# Fitting a nanobody to a Methylibium bacteriocin-protection protein

The surface this nanobody covers on its target, a bacteriocin-protection protein from Methylibium, is made of a short strand, a connecting loop and an arginine-rich helix near the start of the chain.

Target sequence: MPGDTLPPHAVEAADRAAWRRWLSRHQGQANGVWLVMARKGSDHEAPTLDEAIDEALCFGWIDSKQGRLDERRSLLWFAPRKPKSAWSGPHQRRAEALEAAGLMQPAGQAKVDEARRSGLWHKPPA

Starting nanobody: QVQLVESGGGLAKPGGSLRLSCVATGTIFSIDAMGWYRQAPGKDRELVAEIFDTGTTNYADSVKGRFTISRDDAKNAVYLQMSDLKSEDTAVYYCNIVEETSSAGIIRLTGYWGQGTRVTVSS

Backbone model:
């Protein structure tokens, strides 16, 4: 598609704090959004990949599919984590680090607690 | 050009109070959210409190019941009333304002940051 259009449900955030503020306000919605990301080497302002994933986990959201927008920008899909979804080792480690740093928000903590209670929080094979 | 001016920091004793102020100057069409972050030496910047255009507030657990955030949209200002101060509240406090705009079906969030105001709590 030409650069004049973006897919529906797209959000551009200049930095981590802006993305966090969007999540804080919209964390209860059922539908996901495309977050606009900077491609490697681009001067487009956006949160880093790590920042975007960490903030999403704080609010019970998770990244999944990727998309391309143009030469400077890519897309990453974020949506509320579904109750029975499996936790990858990297996401478990991120969540544990966020808990230790006191950054986890109630919605994100609820997802972690549920996974631990239901047995979905187990170490992946080595 | 949007600029944020923080004030109200300084030295306080444990159990004391301070009131932080932040006023935005320049052209801002719509302020979605306003807030305060803090950064202690050797630590990452962390959210302290935020307030949305709806009046909804959110506080870090460590400050609940002690700090109160408020906003004055006529002045594009946000305030943080800090009470029952503790040594662990010592940090540089940064004002943050998020403006939400929409163009061509894209929601764009722009964050503005103040220069910081130092709060020191010591016996």
């Amino acid at each position: 598609m030409p650069g004049d259009t973006l897919p529906p449900h797209a959000v551009e955030a200049a930095d981590r704090a802006a993305w966090r503020r969007w999540l804080s306000r919209h964390q209860g919605q059922a539908n996901g959004v495309w977050l606009v990301m900077a491609r490697k080497g681009s001067d487009h302002e956006a949160p880093t990949l790590d920042e975007a994933i960490d903030e999403a986990l704080c609010f019970g959201w998770i990244d999944s599919k990727q998309g391309r927008l143009d030469e400077r920008r890519s897309l990453l899909w974020f949506a509320p984590r579904k109750p029975k979804s499996a936790w990858s080792g990297p996401h478990q480690r991120r969540a544990e680090a966020l808990e230790a740093a006191g950054l986890m928000q109630p919605a994100g903590q609820a997802k972690v607690d549920e996974a631990r209670r239901s047995g979905l929080w187990h170490k992946p094979p080595a | 050009q949007v600029q944020l001016v923080e004030s109200g920091g300084g030295l306080a004793k444990p159990g004391g109070s301070l009131r932080l102020s932040c006023v935005a100057t320049g052209t801002i069409f719509s302020i979605d959210a306003m807030g305060w972050y803090r950064q202690a030496p050797g630590k990452d910047r962390e959210l302290v409190a935020e307030i949305f255009d709806t009046g909804t507030t959110n506080y870090a657990d460590s400050v609940k019941g002690r700090f109160t955030i408020s906003r004055d949209d006529a002045k594009n200002a946000v305030y943080l009333q800090m009470s029952d101060l503790k040594s662990e509240d010592t940090a540089v406090y940064y004002c943050n304002i998020v403006e939400e705009t929409s163009s061509a079906g894209i929601i764009r969030l722009t964050g503005y940051w103040g220069q910081g105001t130092r709060v020191t709590v010591s016996s």

Residues are numbered sequentially along each chain, without an antibody numbering scheme. All structures and binding changes here are computed predictions, and none is measured.

In the starting model, the binding loops CDR1 and CDR2 face the target helix, while CDR3 runs alongside the strand. Each variant is made from the parent sequence, meaning the best design so far, and is compared with it.

## 1. D32E, F52I and D53E

How would D32E, F52I and D53E change the binder's engagement with the target? They greatly weaken predicted engagement, so the parent sequence stays.

In the parent, D32 in CDR1 and D53 in CDR2 form salt bridges with target R25, and F52 in CDR2 lies against target S24 and R25. The variant lengthens both acids and replaces the ring with a branched side chain. It cannot be placed reliably on the target, and no single substitution can be blamed.

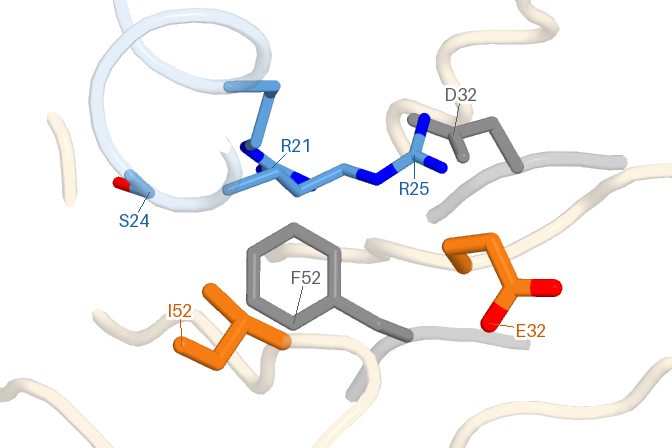
F52I and D32E are shown with old side chains in gray, new ones in orange, and target R21, S24 and R25 in blue. Only one of the repeated predictions is pictured each time, with dashes for its possible hydrogen bonds; the text counts only contacts that most of the models share.

## 2. A33E, F52E and R108K

How would binding shift if the binder took on A33E, F52E and R108K? It would likely weaken sharply, and the variant is dropped.

The parent's small A33 in CDR1 rests against target R21, while R108 in CDR3 pairs with target E12. Although acids might seem suited to an arginine-rich helix, no dependable complex emerges. Glutamate may crowd position 33 or fail to replace the ring at 52.

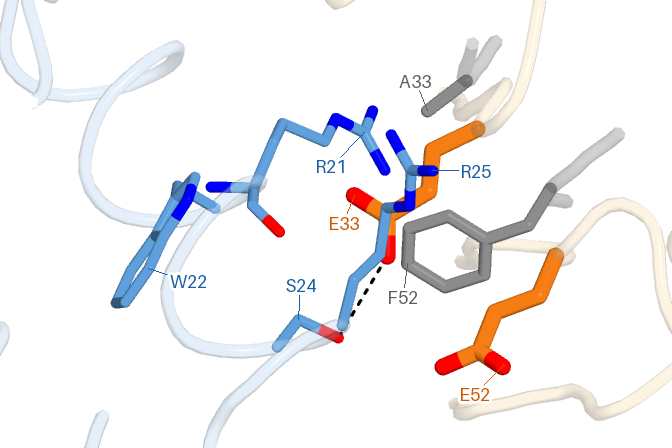
A33E and F52E appear beside target R21, W22, S24 and R25.

## 3. F52L

Would the F52L variant be preferred over the parent sequence for engaging the target? No, the parent is predicted to bind far better and is kept.

Leucine is still hydrophobic, yet this substitution alone leaves the binding arrangement uncertain. The contact with target S24 and R25 probably depends on phenylalanine's particular size and flat shape.

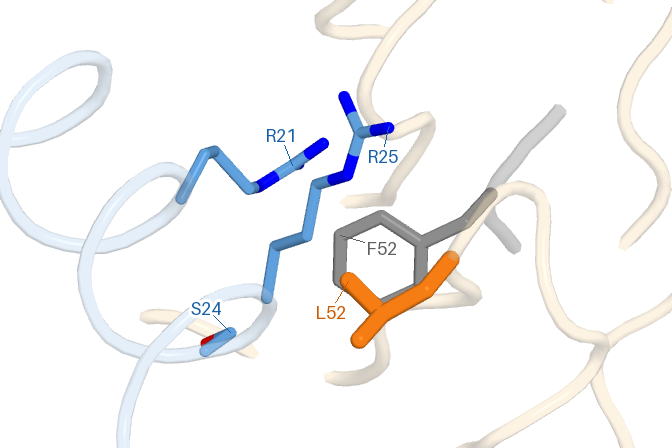
F52L is drawn with target R21, S24 and R25.

## 4. V98I, T110R and G111S

How would V98I, T110R and G111S, all in CDR3, change engagement? They strengthen it greatly in the model, and this variant becomes the parent sequence.

Where V98 meets only target R21, the larger I98 also reaches A17 and A18 on the helix. Binder positions 110 and 111 previously lack steady contacts. Now R110 grazes target A14 and S111 hydrogen-bonds to target D15, although binder E50 loses its hydrogen bond to target S24. Fuller packing and the new hydroxyl may both contribute.

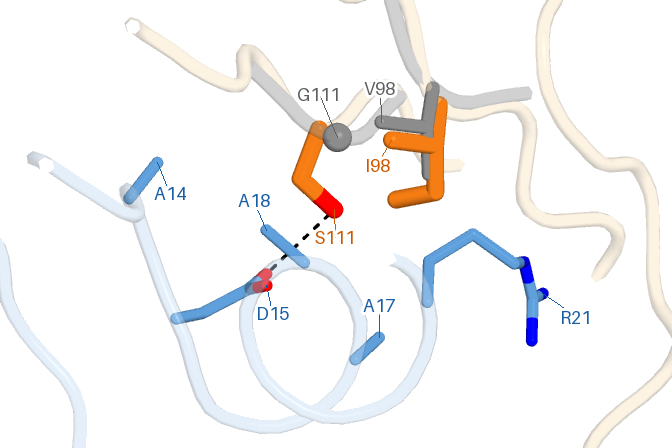
V98I and G111S are shown with target A14, D15, A17, A18 and R21.

## 5. E50D, I107M and S111H

How would binding shift with E50D, I107M and S111H? It is predicted to fall steeply, so the parent sequence stands.

In this parent, E50 in CDR2 forms a salt bridge with target R20. In CDR3, I107 pairs its backbone with target A10 and E12 and touches target V11, while S111 bonds to target D15. The variant has no trustworthy placement. Histidine may be too bulky for the serine's site, but its effect is not isolated.

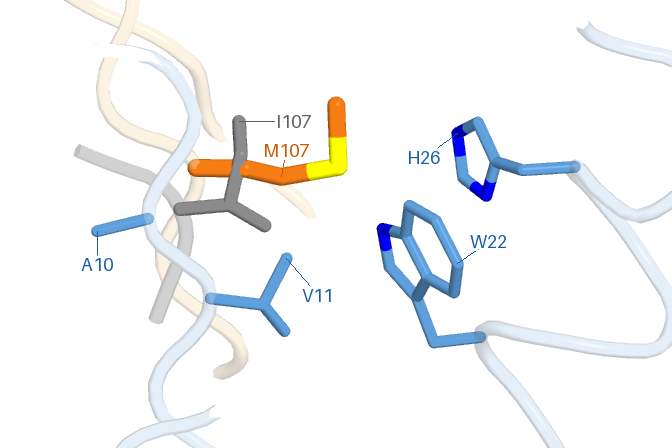
I107M appears with target A10, V11, W22 and H26.

## 6. R108K

Would the R108K variant be preferred over the parent sequence? No, predicted binding is about the same, and R108 stays.

Lysine preserves the positive charge in CDR3 and lies against target E12, but the salt bridge disappears. Nearby, binder I106 gains contact with target A10. The salt bridge seems either dispensable or offset by the new packing.

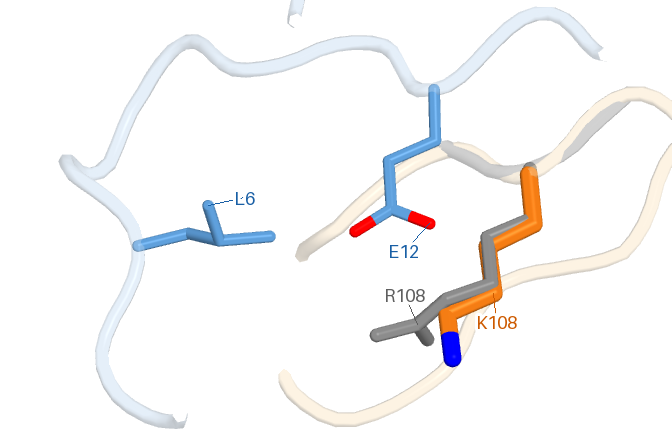
R108K is drawn beside target L6 and E12.

## 7. N58W, N96K and L109N

How would N58W, N96K and L109N change engagement? They severely weaken it in the model and are discarded.

The parent's N58 in CDR2 and N96 in CDR3 only skim the target. Its L109, also in CDR3, nestles among target A13, A18 and W22 and makes backbone hydrogen bonds with target E12 and A14. No convincing complex is found for the variant. Polar asparagine plausibly suits that hydrophobic patch poorly, though bulk at 58 or charge at 96 could also hurt.

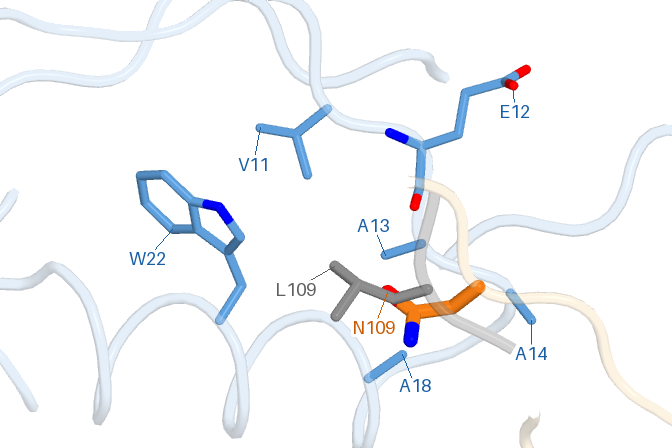
L109N is shown among target V11, E12, A13, A14, A18 and W22.

## 8. T54D

How would binding shift if the binder took on T54D? It is expected to strengthen, and D54 joins the parent sequence.

T54 in CDR2 has no lasting target contact. Aspartate comes just within reach of target R25, and binder F52 regains contact with that arginine. With so light a direct touch, the gain may reflect charge attraction and better seating of the neighboring ring.

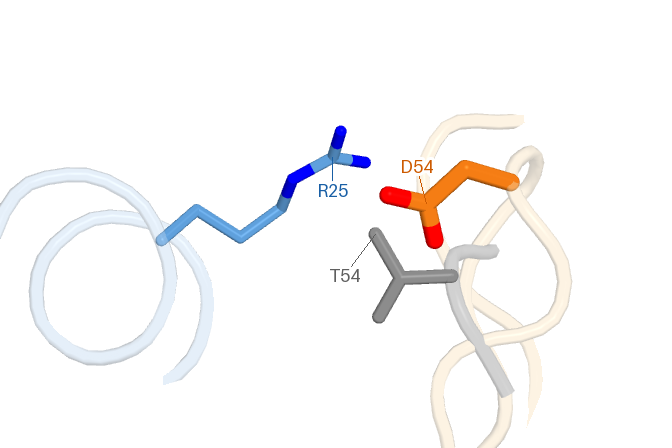
T54D appears with target R25.

## 9. E100S

Would the E100S variant be preferred over the parent sequence? No, the parent binds better in the model and is retained.

Neither glutamate nor serine at this CDR3 position touches the target consistently, so the contacts do not explain the loss.

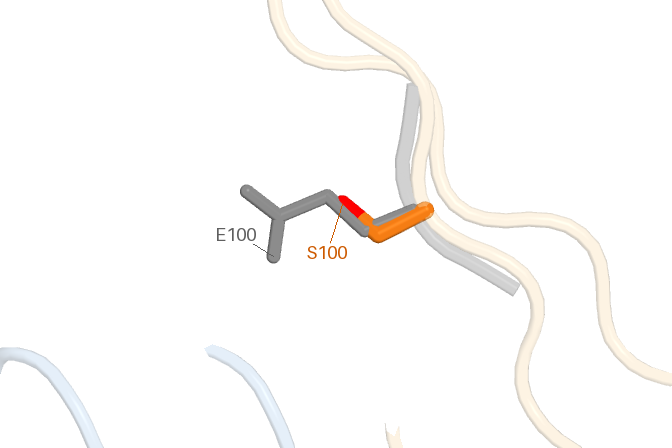
E100S is shown with no target residue close enough to draw.

## 10. D54N, G105K and I107L

How would D54N, G105K and I107L change engagement? They weaken predicted engagement considerably, and none is kept.

Neutral N54 no longer reaches target R25, and binder F52 loses that contact too, reversing the changes seen with T54D. In CDR3, K105 only brushes target L6, P7, H9 and A10. Binder L107 keeps the backbone pairing but loses contact with target V11. Removing the charge at 54 is a plausible contributor, though the effects are mixed together.

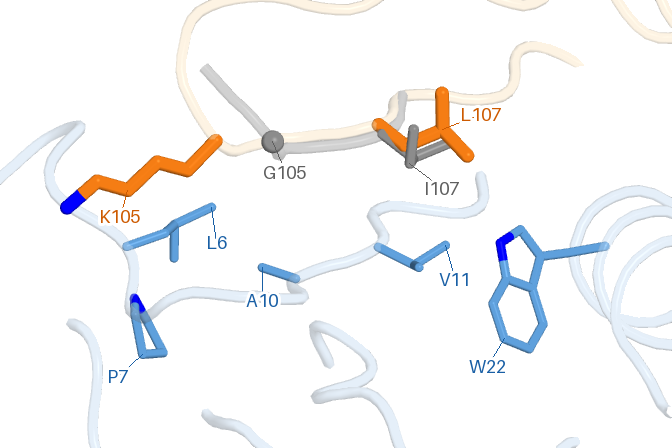
I107L and G105K are drawn with target L6, P7, A10, V11 and W22.

## 11. F29L, D32F and A104G

How would binding shift with F29L, D32F and A104G? It is predicted to strengthen, and all three enter the parent sequence.

In CDR1, the outgoing D32 only grazes target R21, whereas F32 lies against target R21, W22, R25 and H26. Arginines offer flat groups and hydrocarbon stems that can suit an aromatic ring. Binder M34 gains a backbone hydrogen bond to target R21, and binder F52 meets target S24. Binder E50 trades its salt bridge with target R20 for a hydrogen bond to target S24.

Positions 29 and 104 have no steady contact before or after, making F32 the likeliest contributor, although it is not tested alone.

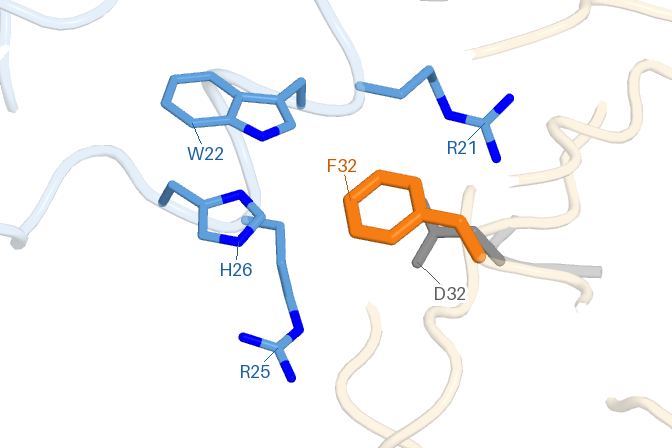
D32F appears beside target R21, W22, R25 and H26.

## 12. F32L, T56I and T101S

Would a variant with F32L, T56I and T101S be preferred over the parent sequence? No, the parent is computed to bind better and stays.

L32 still meets target R21 and R25 but misses W22 and H26. The hydrogen bonds from binder M34 and E50 also go, although E50 again pairs with target R20. Positions 56 in CDR2 and 101 in CDR3 remain without steady contacts, suggesting that leucine's reduced coverage of the helix matters.

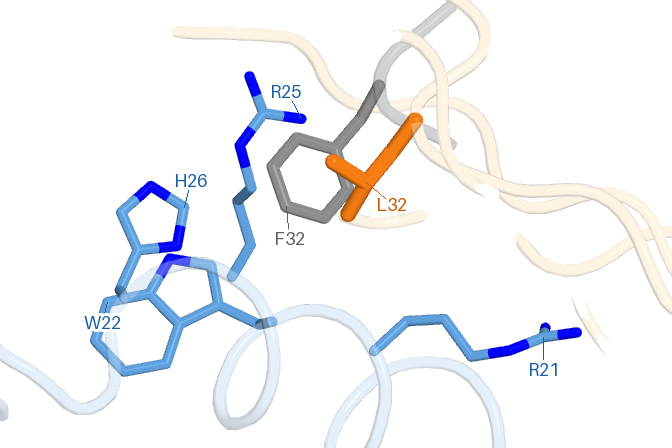
F32L is shown with target R21, W22, R25 and H26.

## 13. E50D

How would E50D alone change engagement? It leaves predicted engagement essentially unchanged, and E50 is retained.

The parent's E50 lies against target R21, forms a salt bridge with it and hydrogen-bonds to target S24. The shorter aspartate keeps only the salt bridge, and binder M34, D54 and N58 also lose contacts. Charge seems more important here than length.

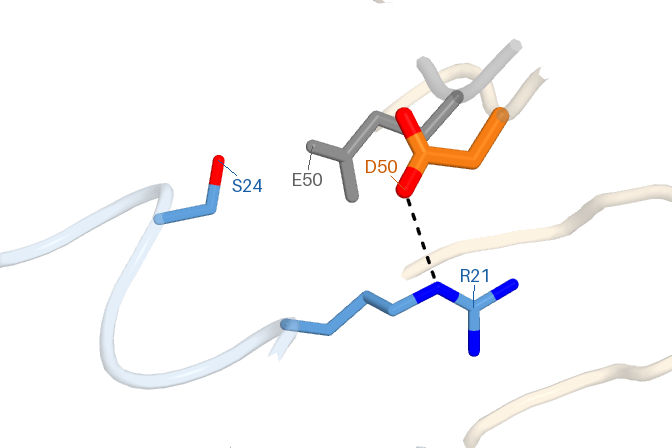
E50D is drawn with target R21 and S24.

## 14. F32Y, F52Y and N96L

How would binding shift if the binder took on F32Y, F52Y and N96L? It would likely weaken greatly, so the parent sequence continues.

Y32 adds a hydrogen bond to target H26 but loses target W22. Y52 keeps target R25 while losing R21 and S24. L96 cannot supply asparagine's side-chain hydrogen bond to target R21. That arginine gains a bond to framework Y37 but parts from binder A33 and M34. Disturbance around it may explain the loss, without singling out one substitution.

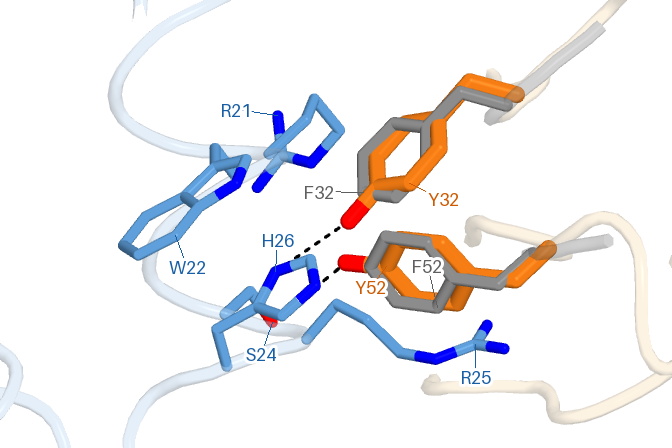
F32Y and F52Y appear with target R21, W22, S24, R25 and H26.

## 15. F52S

Would the F52S variant be preferred over the parent sequence? No, the parent is predicted to bind far better, and F52 stays.

Serine hydrogen-bonds to target R21 but gives up the ring's packing across target R21, S24 and R25. Binder M34, Y37 and L47 lose contacts as well. A small polar group apparently cannot replace that broad surface.

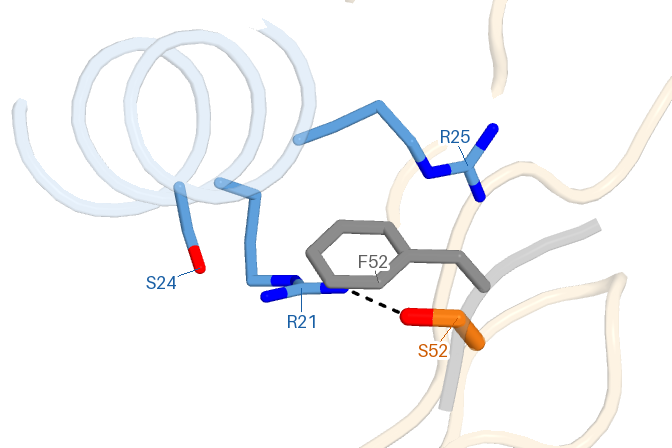
F52S is shown beside target R21, S24 and R25.

## 16. I107L

How would I107L alone change engagement? It makes little difference in the model, so the parent sequence is unchanged.

Both residues form backbone hydrogen bonds with target A10 and E12, which probably explains the tolerance for a similar side chain. Elsewhere, binder D54 loses its packing against target R25. The result suggests that the drop in variant 10 involves D54N, G105K or both.

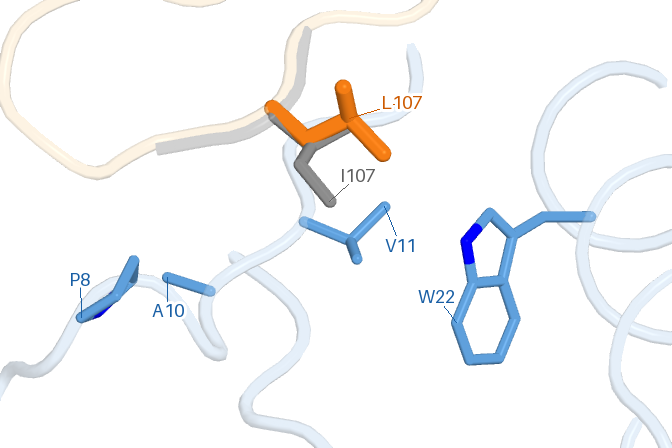
I107L is drawn with target P8, A10, V11 and W22.

## 17. D54R, N96Y and I107L

How would binding shift with D54R, N96Y and I107L? It is expected to weaken sharply, and the variant is set aside.

The parent's D54 now forms a salt bridge with target R25, whereas R54 brings a like charge into glancing contact. Y96 presses against target R21 without asparagine's hydrogen bond, and binder A33 and M34 lose that arginine. Since L107 keeps its backbone bonds and is neutral alone, repulsion at 54 or crowding at 96 is the likelier cause.

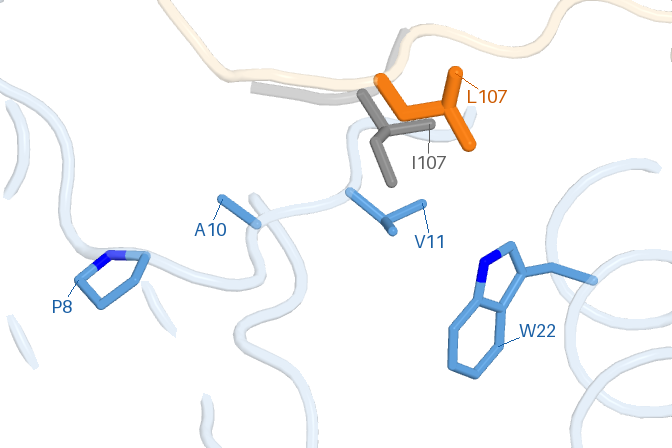
The I107L substitution of this variant appears with target P8, A10, V11 and W22.

## 18. F52Q, G105S and L109P

Would a variant with F52Q, G105S and L109P be preferred over the parent sequence? No, the parent is modelled to bind far better and is kept.

The parent's G105 only skims the target, but F52 covers the helix and L109 pairs with the backbone of target E12 and A14. Glutamine removes the ring, and proline lacks the backbone NH used in such pairing. Either could be damaging, though the variant yields no reliable complex to inspect.

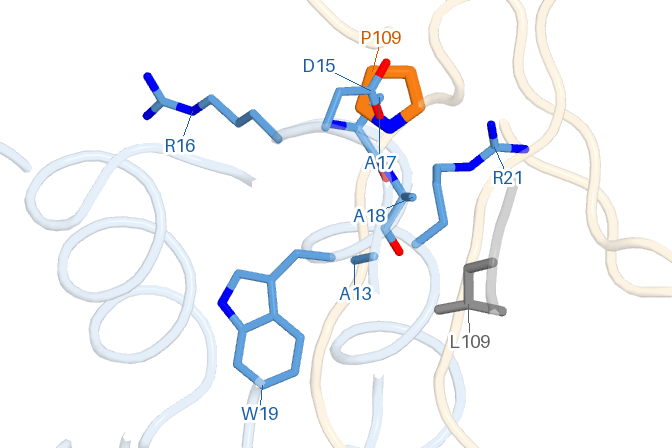
L109P, laid onto the earlier design's pose, is shown with target A13, D15, R16, A17, A18, W19 and R21.

## What this target wants from a binder

The best design is variant 11, predicted to bind far better than the start, with a confidently modelled interface. It carries F29L, D32F, T54D, V98I, A104G, T110R and G111S.

Final sequence: QVQLVESGGGLAKPGGSLRLSCVATGTILSIFAMGWYRQAPGKDRELVAEIFDDGTTNYADSVKGRFTISRDDAKNAVYLQMSDLKSEDTAVYYCNIIEETSSGGIIRLRSYWGQGTRVTVSS

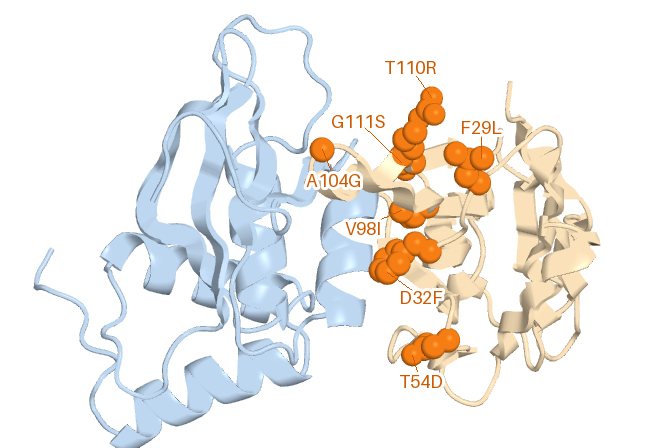
The final complex shows the target in pale blue and the binder in pale orange, with side chains that differ from the start as orange spheres.

Along the helix, the predictions favor phenylalanines at binder positions 32 and 52, lying against target R21 and R25, with acids around them. Binder D53 and D54 pair with target R25, and either acid at 50 serves target R21. The evidence for phenylalanine is strongest at 52, where leucine and serine each fail alone. The favored design also has N96 bonding to target R21, hydrophobic I98 against target A18 and R21, and small, polar S111 joining W113 at target D15, though these roles are not tested singly.

Along the strand, the predictions favor backbone pairing through binder positions 107 and 109, with L109 filling the patch formed by target V11, A13, A18 and W22. Leucine at 107 and lysine at 108 are tolerated.

The predictions argue against replacing F52, and against serine at 100 despite its lack of contacts. With less certainty, because the substitutions come in groups, they also discourage removing the negative charge at 54, replacing N96 with larger or nonpolar residues, and putting a polar residue or proline at 109.